# A minibinder for [ribosomal protein bS18]-alanine N-acetyltransferase

The target was the [ribosomal protein bS18]-alanine N-acetyltransferase of Chitinimonas.

Target sequence: MSAPFKPEIRPVREADLPAMAQIEATLQSFPWTSLQFIQSYAEGHRGWVAELDGEVIGFAVTSQVLDEISLLTLGVRPDHQRRGLARLMLGVIVEQACEEGAAVMILEVRKGNQAARSLYKRLGFIENGLRKGYYRAADGREDAVLMALILDEGGR

Starting binder sequence: MPAPKDDMSDEELVRYLADEGSEAVQRARERARRSGKRGGKPFTEEEVEAVYLAVIREFRRQFPEIKSPYSNEELLRRVLELLR

Predicted complex (target, then binder):
Amino acid sequence: MSAPFKPEIRPVREADLPAMAQIEATLQSFPWTSLQFIQSYAEGHRGWVAELDGEVIGFAVTSQVLDEISLLTLGVRPDHQRRGLARLMLGVIVEQACEEGAAVMILEVRKGNQAARSLYKRLGFIENGLRKGYYRAADGREDAVLMALILDEGGR
Amino acid sequence: MPAPKDDMSDEELVRYLADEGSEAVQRARERARRSGKRGGKPFTEEEVEAVYLAVIREFRRQFPEIKSPYSNEELLRRVLELLR
Repeated sequence: MSAPFKPEIRPVREADLPAMAQIEATLQSFPWTSLQFIQSYAEGHRGWVAELDGEVIGFAVTSQVLDEISLLTLGVRPDHQRRGLARLMLGVIVEQACEEGAAVMILEVRKGNQAARSLYKRLGFIENGLRKGYYRAADGREDAVLMALILDEGGR
Repeated sequence: MPAPKDDMSDEELVRYLADEGSEAVQRARERARRSGKRGGKPFTEEEVEAVYLAVIREFRRQFPEIKSPYSNEELLRRVLELLR
């Protein structure tokens, strides 16, 4: 009778896209649209979902070009936040990236999103740049902080 | 890089994307040099084109309000022409 919170983290299926878009819409002022999720899937981006009791409660989408993986979006349904789910999903993604030989994982995050920036720093991401005015905001635009995680391939 | 202007001409958009892609390729080449993972092997034309396509796709995602009549493939073709 251990902890009750045991989501399954698995690859996305096309049927998951509406749930991912719904979660995204609850989290972002300017969310990805359903069409953007469909286009991302068709473009061959990788997706991950966290599933609990038959429900999608979190997701992440990555792309990869050469040795560089980009975390494009990540969301946790509000009623399941602060339970370590983002860390669990990122842990799976990073482990897979290392096994496949990627050199770096990169992301952009709103400058004002201190919670996400702190989470990424605890996972080993380093802030290494700024893109002025990258994100839409209610009063104009918001800067993006660029972050990178150098991936250790491990020995062979 | 600053945000793109809302009223860029098609030519300005192509140049903006070419600059973004050039910086991304430069970063990938520097990482390859430092890591040694590729054994000094240069990126192929196809690998470089994939970087530019990724830049174009990210632009569409981040700036959906900036309309263009071109498909991603057409933007890619025009960017690559500019680089020749």

All structures and effects on binding were predicted by a computational model, and none was measured.

## Round 1: F to H at position 63

Mutating F to H at position 63, in the loop after the binder's second helix, was strongly favored by the calculation. F63 had rested against target Y134 and R141. Histidine still lay against Y134, and it added hydrogen bonds to that residue's backbone and to R141. A ring with polar nitrogens probably suited this partly polar site, although contacts also shifted elsewhere, with binder D6 replacing binder E65 in a salt bridge to target R141. The variant became the parent.

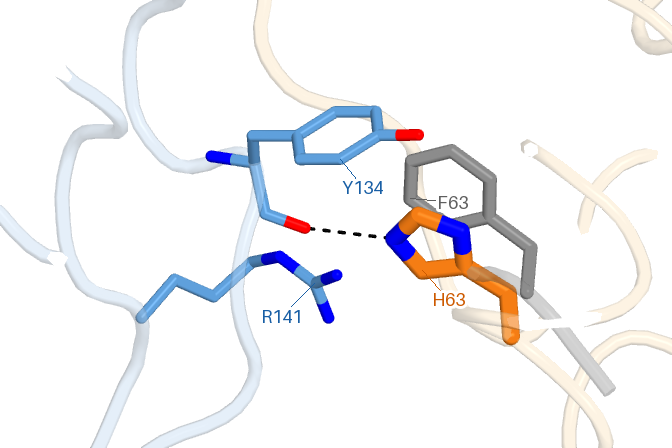
F to H at binder position 63, with the old side chain in gray, the new one in orange and target Y134 and R141 in blue. Throughout, dashed lines are the polar contacts of just the one model drawn; a bond that most other predictions lack is treated as absent in the text.

## Round 2: E to D at position 65

In the same loop, E to D at position 65 was predicted to be tolerated, without benefit. Both acids lay against target R136 and formed a salt bridge with it, so the shorter side chain apparently had enough reach. The parent was retained.

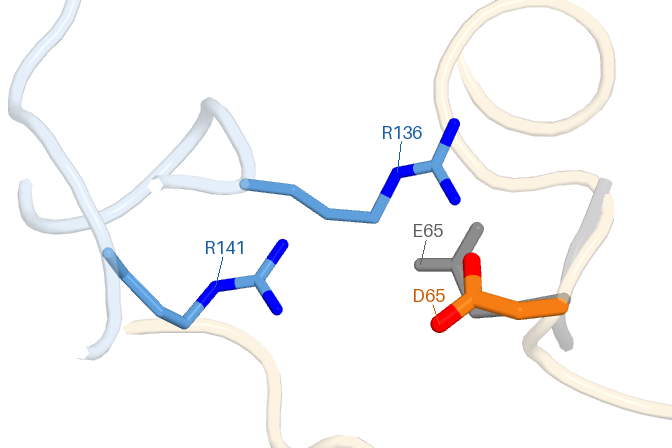
E to D at binder position 65, with target R136 and R141.

## Round 3: R to I at position 61

The mutation of R to I at position 61, in the second helix, made the design more likely to bind, by the model. Arginine had contacted target W32 and Q36 and paired with target E43. Isoleucine gave up the salt bridge but kept a backbone hydrogen bond to Q36 and settled against target W32, Q39 and S40. A compact hydrophobic group may have fitted beside the tryptophan better than a long, charged one. The mutation was carried forward.

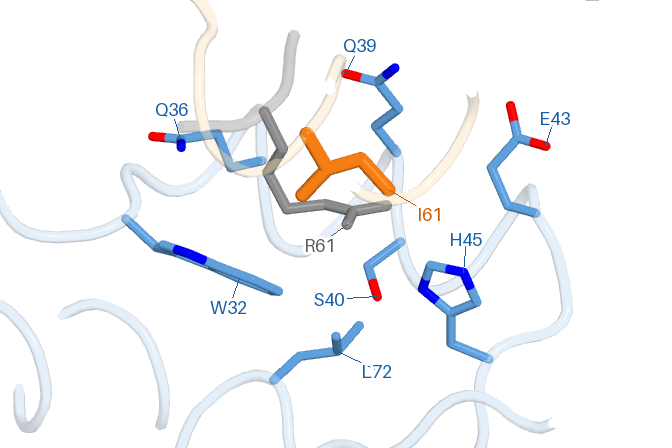
R to I at binder position 61, with target residues including W32, Q36, Q39, S40 and E43.

## Round 4: F to L at position 43

The calculation was indifferent to F to L at position 43, in the loop preceding the second helix. Leucine touched target L66 as phenylalanine had, suggesting that this hydrophobic contact did not require an aromatic ring. The parent kept F43.

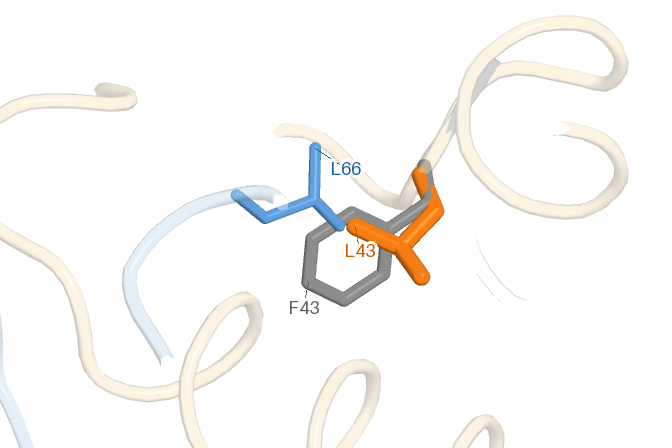
F to L at binder position 43, beside target L66.

## Round 5: E to M at position 65

Changing E to M at loop position 65 was predicted to be severely damaging. In the current parent, E65 formed salt bridges with target R136 and R141, whereas uncharged methionine found no stable contact. Binder P4 and D6 also lost their bonds to R141, so the acid may have helped hold that arginine in place for other partners. The mutation was dropped.

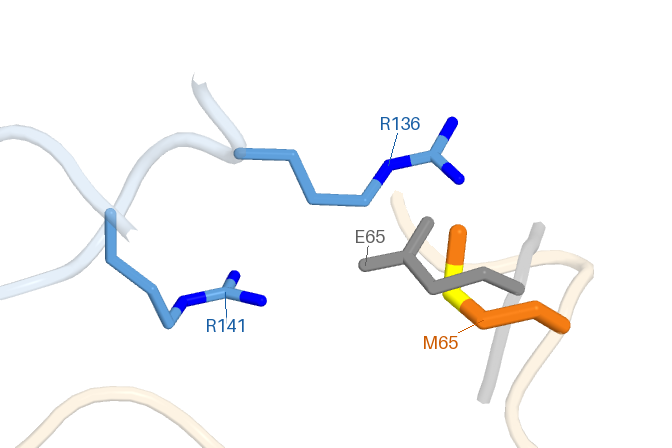
E to M at binder position 65, with target R136 and R141.

## Round 6: Q to M at position 62

The calculation disfavored Q to M at position 62, at the end of the second helix. Glutamine had lain against target W32 while hydrogen bonding to it and to the backbone of target L72. Methionine preserved only the packing. Since the side chains are similar in size, the loss of the amide was the likely cause. Q62 stayed.

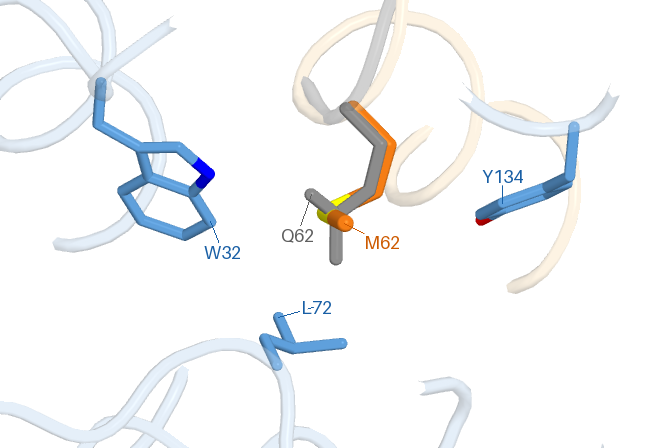
Q to M at binder position 62, with target W32, L72 and Y134.

## Round 7: R to Y at position 31

With R to Y at position 31, in the first helix, the design was about as likely to bind as the parent, by the model. Arginine had formed salt bridges with target D67 and E68 and touched target V104. Tyrosine instead spread over target E68, V104, I106, A148 and I150 and hydrogen bonded to target N128, while binder R27 and R57 lost salt bridges. The broader packing seemed only to offset the lost charge pairs, and the parent was unchanged.

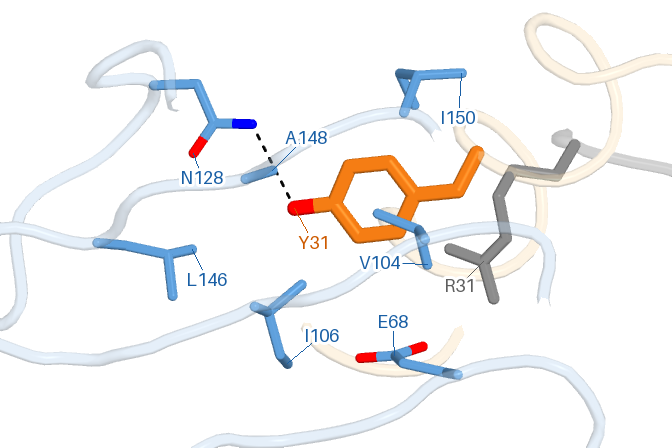
R to Y at binder position 31, with target residues including E68, V104, I106, N128, A148 and I150.

## Round 8: V to L at position 51

The mutation of V to L at position 51, in the second helix, was strongly disfavored by the calculation. Both residues contacted target V65 and L66, so the contacts did not explain the result. Leucine is longer and branches farther from the backbone, and it may have fitted poorly in a tight space. V51 was kept.

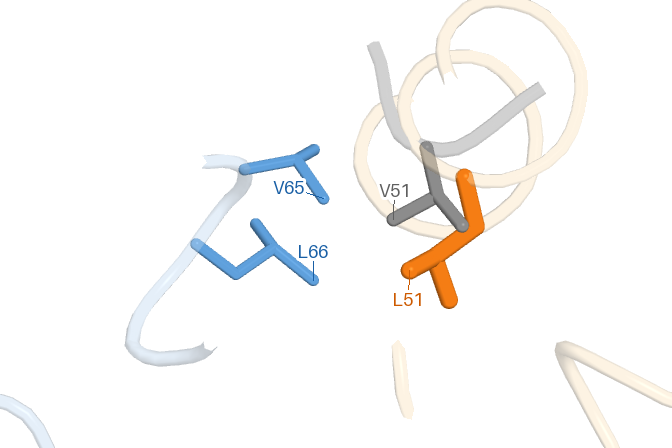
V to L at binder position 51, with target V65 and L66.

## Round 9: E to D at position 65

Repeated in the parent that now carried I61, E to D at position 65 was predicted to be damaging. Aspartate retained the loop's salt bridges with target R136 and R141, leaving no clear local explanation. Elsewhere, binder A3 lost contact with target G133, though whether that mattered was uncertain. The glutamate remained.

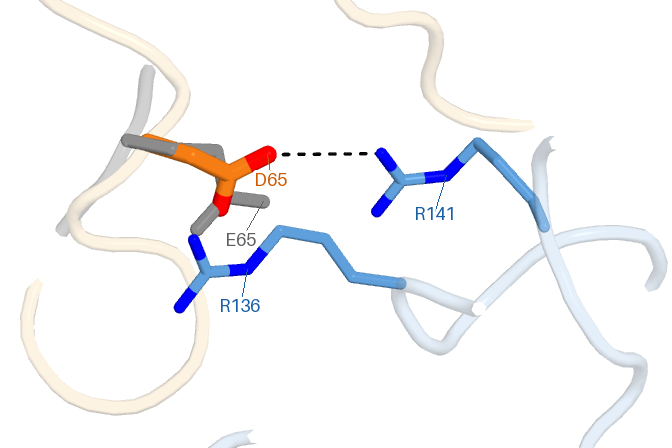
E to D at binder position 65, beside target R136 and R141.

## Round 10: Q to V at position 62

By the model, Q to V at position 62 made binding less likely. Valine only grazed target W32, Q36 and Y134, and the hydrogen bonds to target W32 and L72 disappeared. A short, nonpolar side chain apparently lacked both the reach and the chemistry of glutamine. It was not adopted.

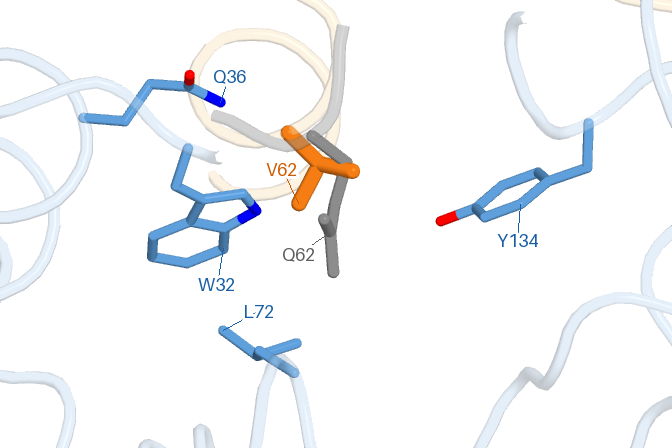
Q to V at binder position 62, with target W32, Q36, L72 and Y134.

## Round 11: Q to G at position 62

Removing the side chain, with Q to G at position 62, was also disfavored by the calculation. Glycine made only marginal contact with target W32 and Q36, and it may have loosened the end of the helix. What methionine, valine and glycine shared was the absence of glutamine's hydrogen bonds, which pointed to those bonds as the useful feature. The parent stood.

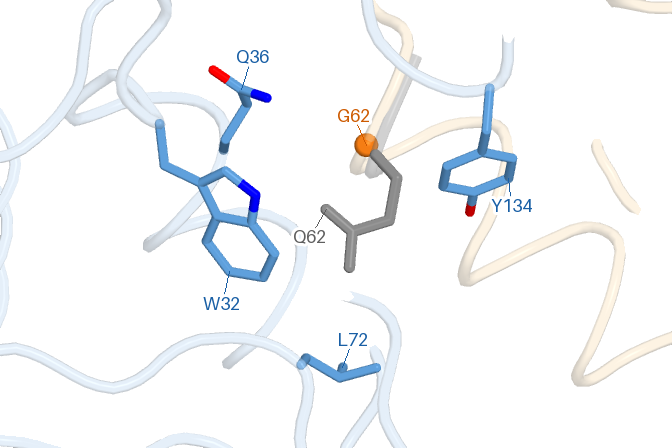
Q to G at binder position 62, with target W32, Q36, L72 and Y134.

## Round 12: I to N at position 61

Mutating I to N at position 61 left the design much less likely to bind, by the model. Asparagine still touched target W32, made a backbone hydrogen bond to it and also hydrogen bonded to target H45. However, isoleucine's contacts with target Q36, Q39 and S40 were gone, and binder Q62 no longer lay against W32. The new polar bonds seemed a poor exchange for a close fit against the target helix. I61 was retained.

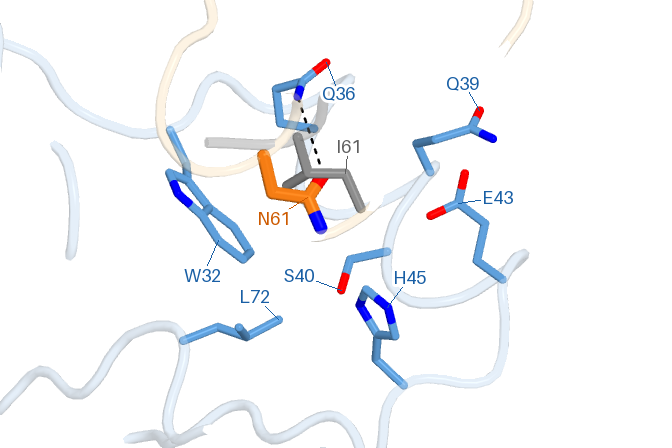
I to N at binder position 61, with target residues including W32, Q36, Q39, S40 and H45.

## Round 13: R to S at position 57

In the second helix, R to S at position 57 was predicted to be damaging. Arginine had lain along target E43 and formed a salt bridge with it. Serine offered that residue only a hydrogen bond, which probably could not replace the charge attraction and the packing. The mutation was set aside.

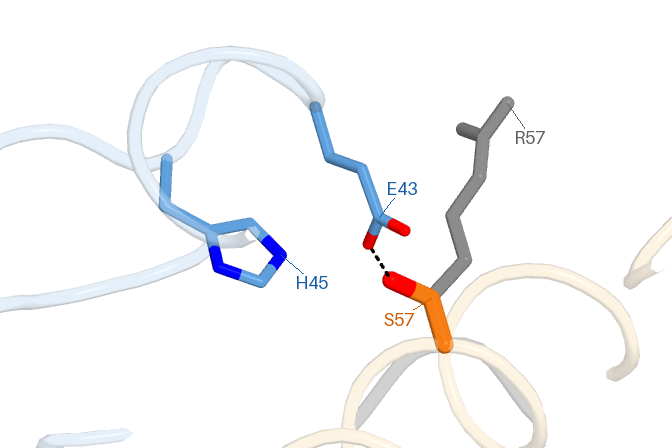
R to S at binder position 57, with target E43 and H45.

## Round 14: E to Q at position 65

The calculation disfavored E to Q at position 65. Glutamine has nearly the shape of glutamate, yet it merely brushed target R136 and could form no salt bridges. As with methionine, binder P4 and D6 lost their bonds to target R141. The comparison suggested that negative charge mattered at this loop position, and E65 stayed.

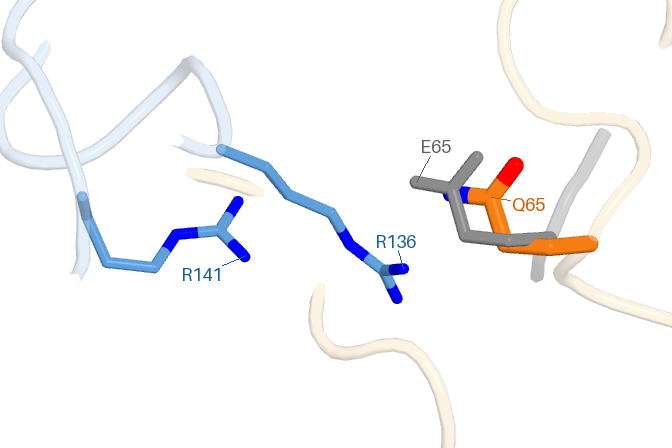
E to Q at binder position 65, with target R136 and R141.

## Round 15: R to L at position 27

A design with R to L at position 27, in the first helix, was less likely to bind, by the model. Arginine had paired with target E68, despite lying near the positive charge of target R131. Leucine scarcely reached target N128 and L146. Binder R31 also lost its salt bridge to target D67, and binder V51 its contacts with target V65 and L66. These losses presumably outweighed any relief from repulsion, and R27 was kept.

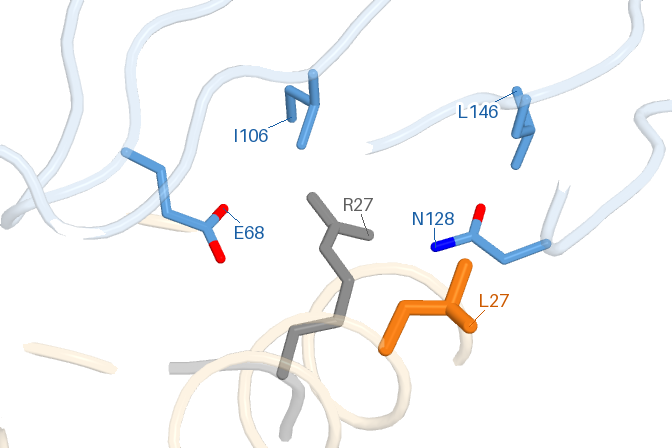
R to L at binder position 27, with target E68, I106, N128 and L146.

## Round 16: P to L at position 4

In the binder's N-terminal loop, P to L at position 4 was predicted to be advantageous. Proline had rested on target G133 and Y134, with a backbone hydrogen bond to target R141. Leucine stayed against Y134 and formed a main-chain hydrogen bond with the backbone of target K132. Binder M1 and A3 gained contacts with target R131 and K132, respectively, and binder E23 paired with R131. Replacing proline frees the backbone and restores its NH group, which may have let the tail align with the target loop. This variant became the parent.

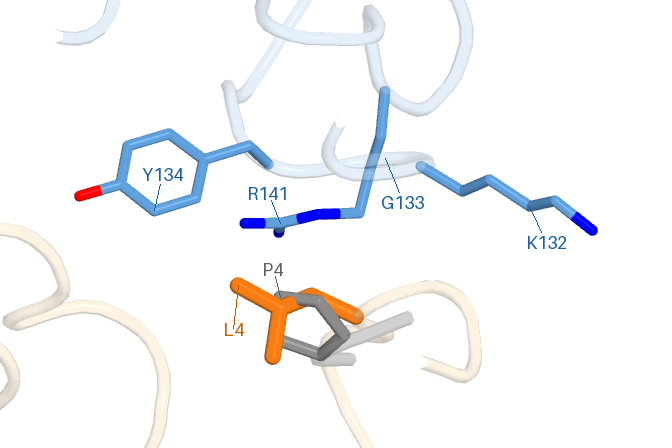
P to L at binder position 4, with target K132, G133, Y134 and R141.

## Round 17: E to D at position 65

In the parent carrying L4, E to D at position 65 was neither favored nor disfavored by the calculation. Aspartate kept the salt bridge with target R141 and still touched target R136, though it no longer formed a salt bridge there. The shorter acid appeared sufficient in this setting, but it was not carried forward.

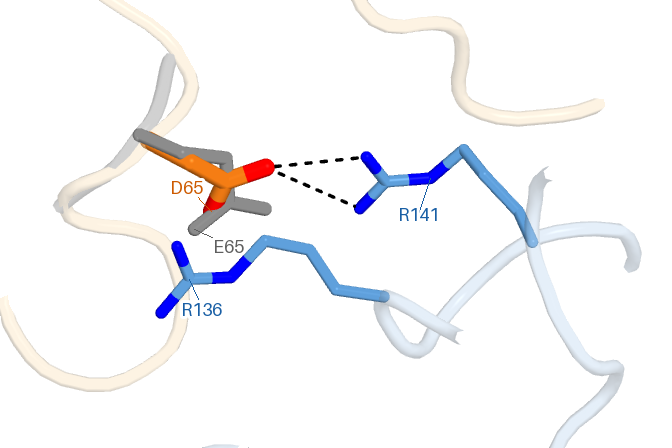
E to D at binder position 65, shown with target R136 and R141.

## The resulting design

The best design combined F to H at position 63, R to I at position 61 and P to L at position 4. The calculation strongly favored it over the starting binder, and its interface was predicted with confidence.

Final binder sequence: MPALKDDMSDEELVRYLADEGSEAVQRARERARRSGKRGGKPFTEEEVEAVYLAVIREFRIQHPEIKSPYSNEELLRRVLELLR

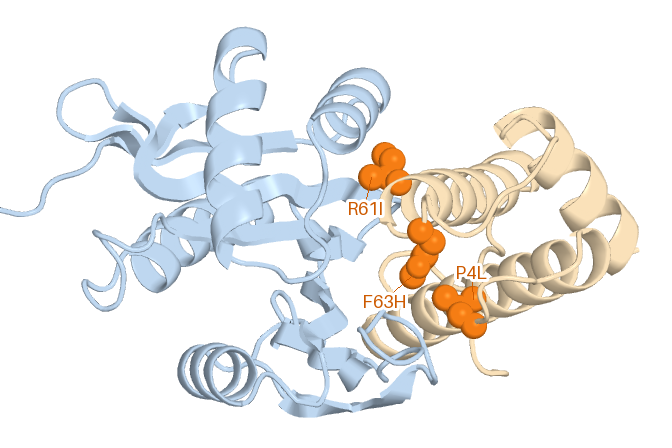
The whole final complex, with the target in pale blue, the binder in pale orange and the mutated binder side chains L4, I61 and H63 as orange spheres.

## What the target wants from a binder

The predictions placed much of the recognition at the end of the binder's second helix and in the following loop. They favored isoleucine at position 61, against target W32, Q39 and S40, and glutamine at 62, hydrogen bonded to target W32 and the L72 backbone. At 63 they preferred histidine, a ring able both to pack against target Y134 and to bond to its backbone. Position 65 called for an acid facing target R136 and R141, with glutamate more dependable than aspartate.

Elsewhere on the binder, the model favored arginines at 27 and 57, opposite target E68 and E43, and valine at 51, against target V65 and L66. Leucine was preferred to proline at 4, where the backbone could pair with that of target K132. Positions 31 and 43 were more permissive, accepting tyrosine and leucine, respectively, without gain.

The mutations most to be avoided, by these predictions, were leucine at 51, asparagine at 61 and methionine at 65. Lesser but clear penalties came from glutamine at 65, from losing the amide at 62, and from leucine at 27 or serine at 57.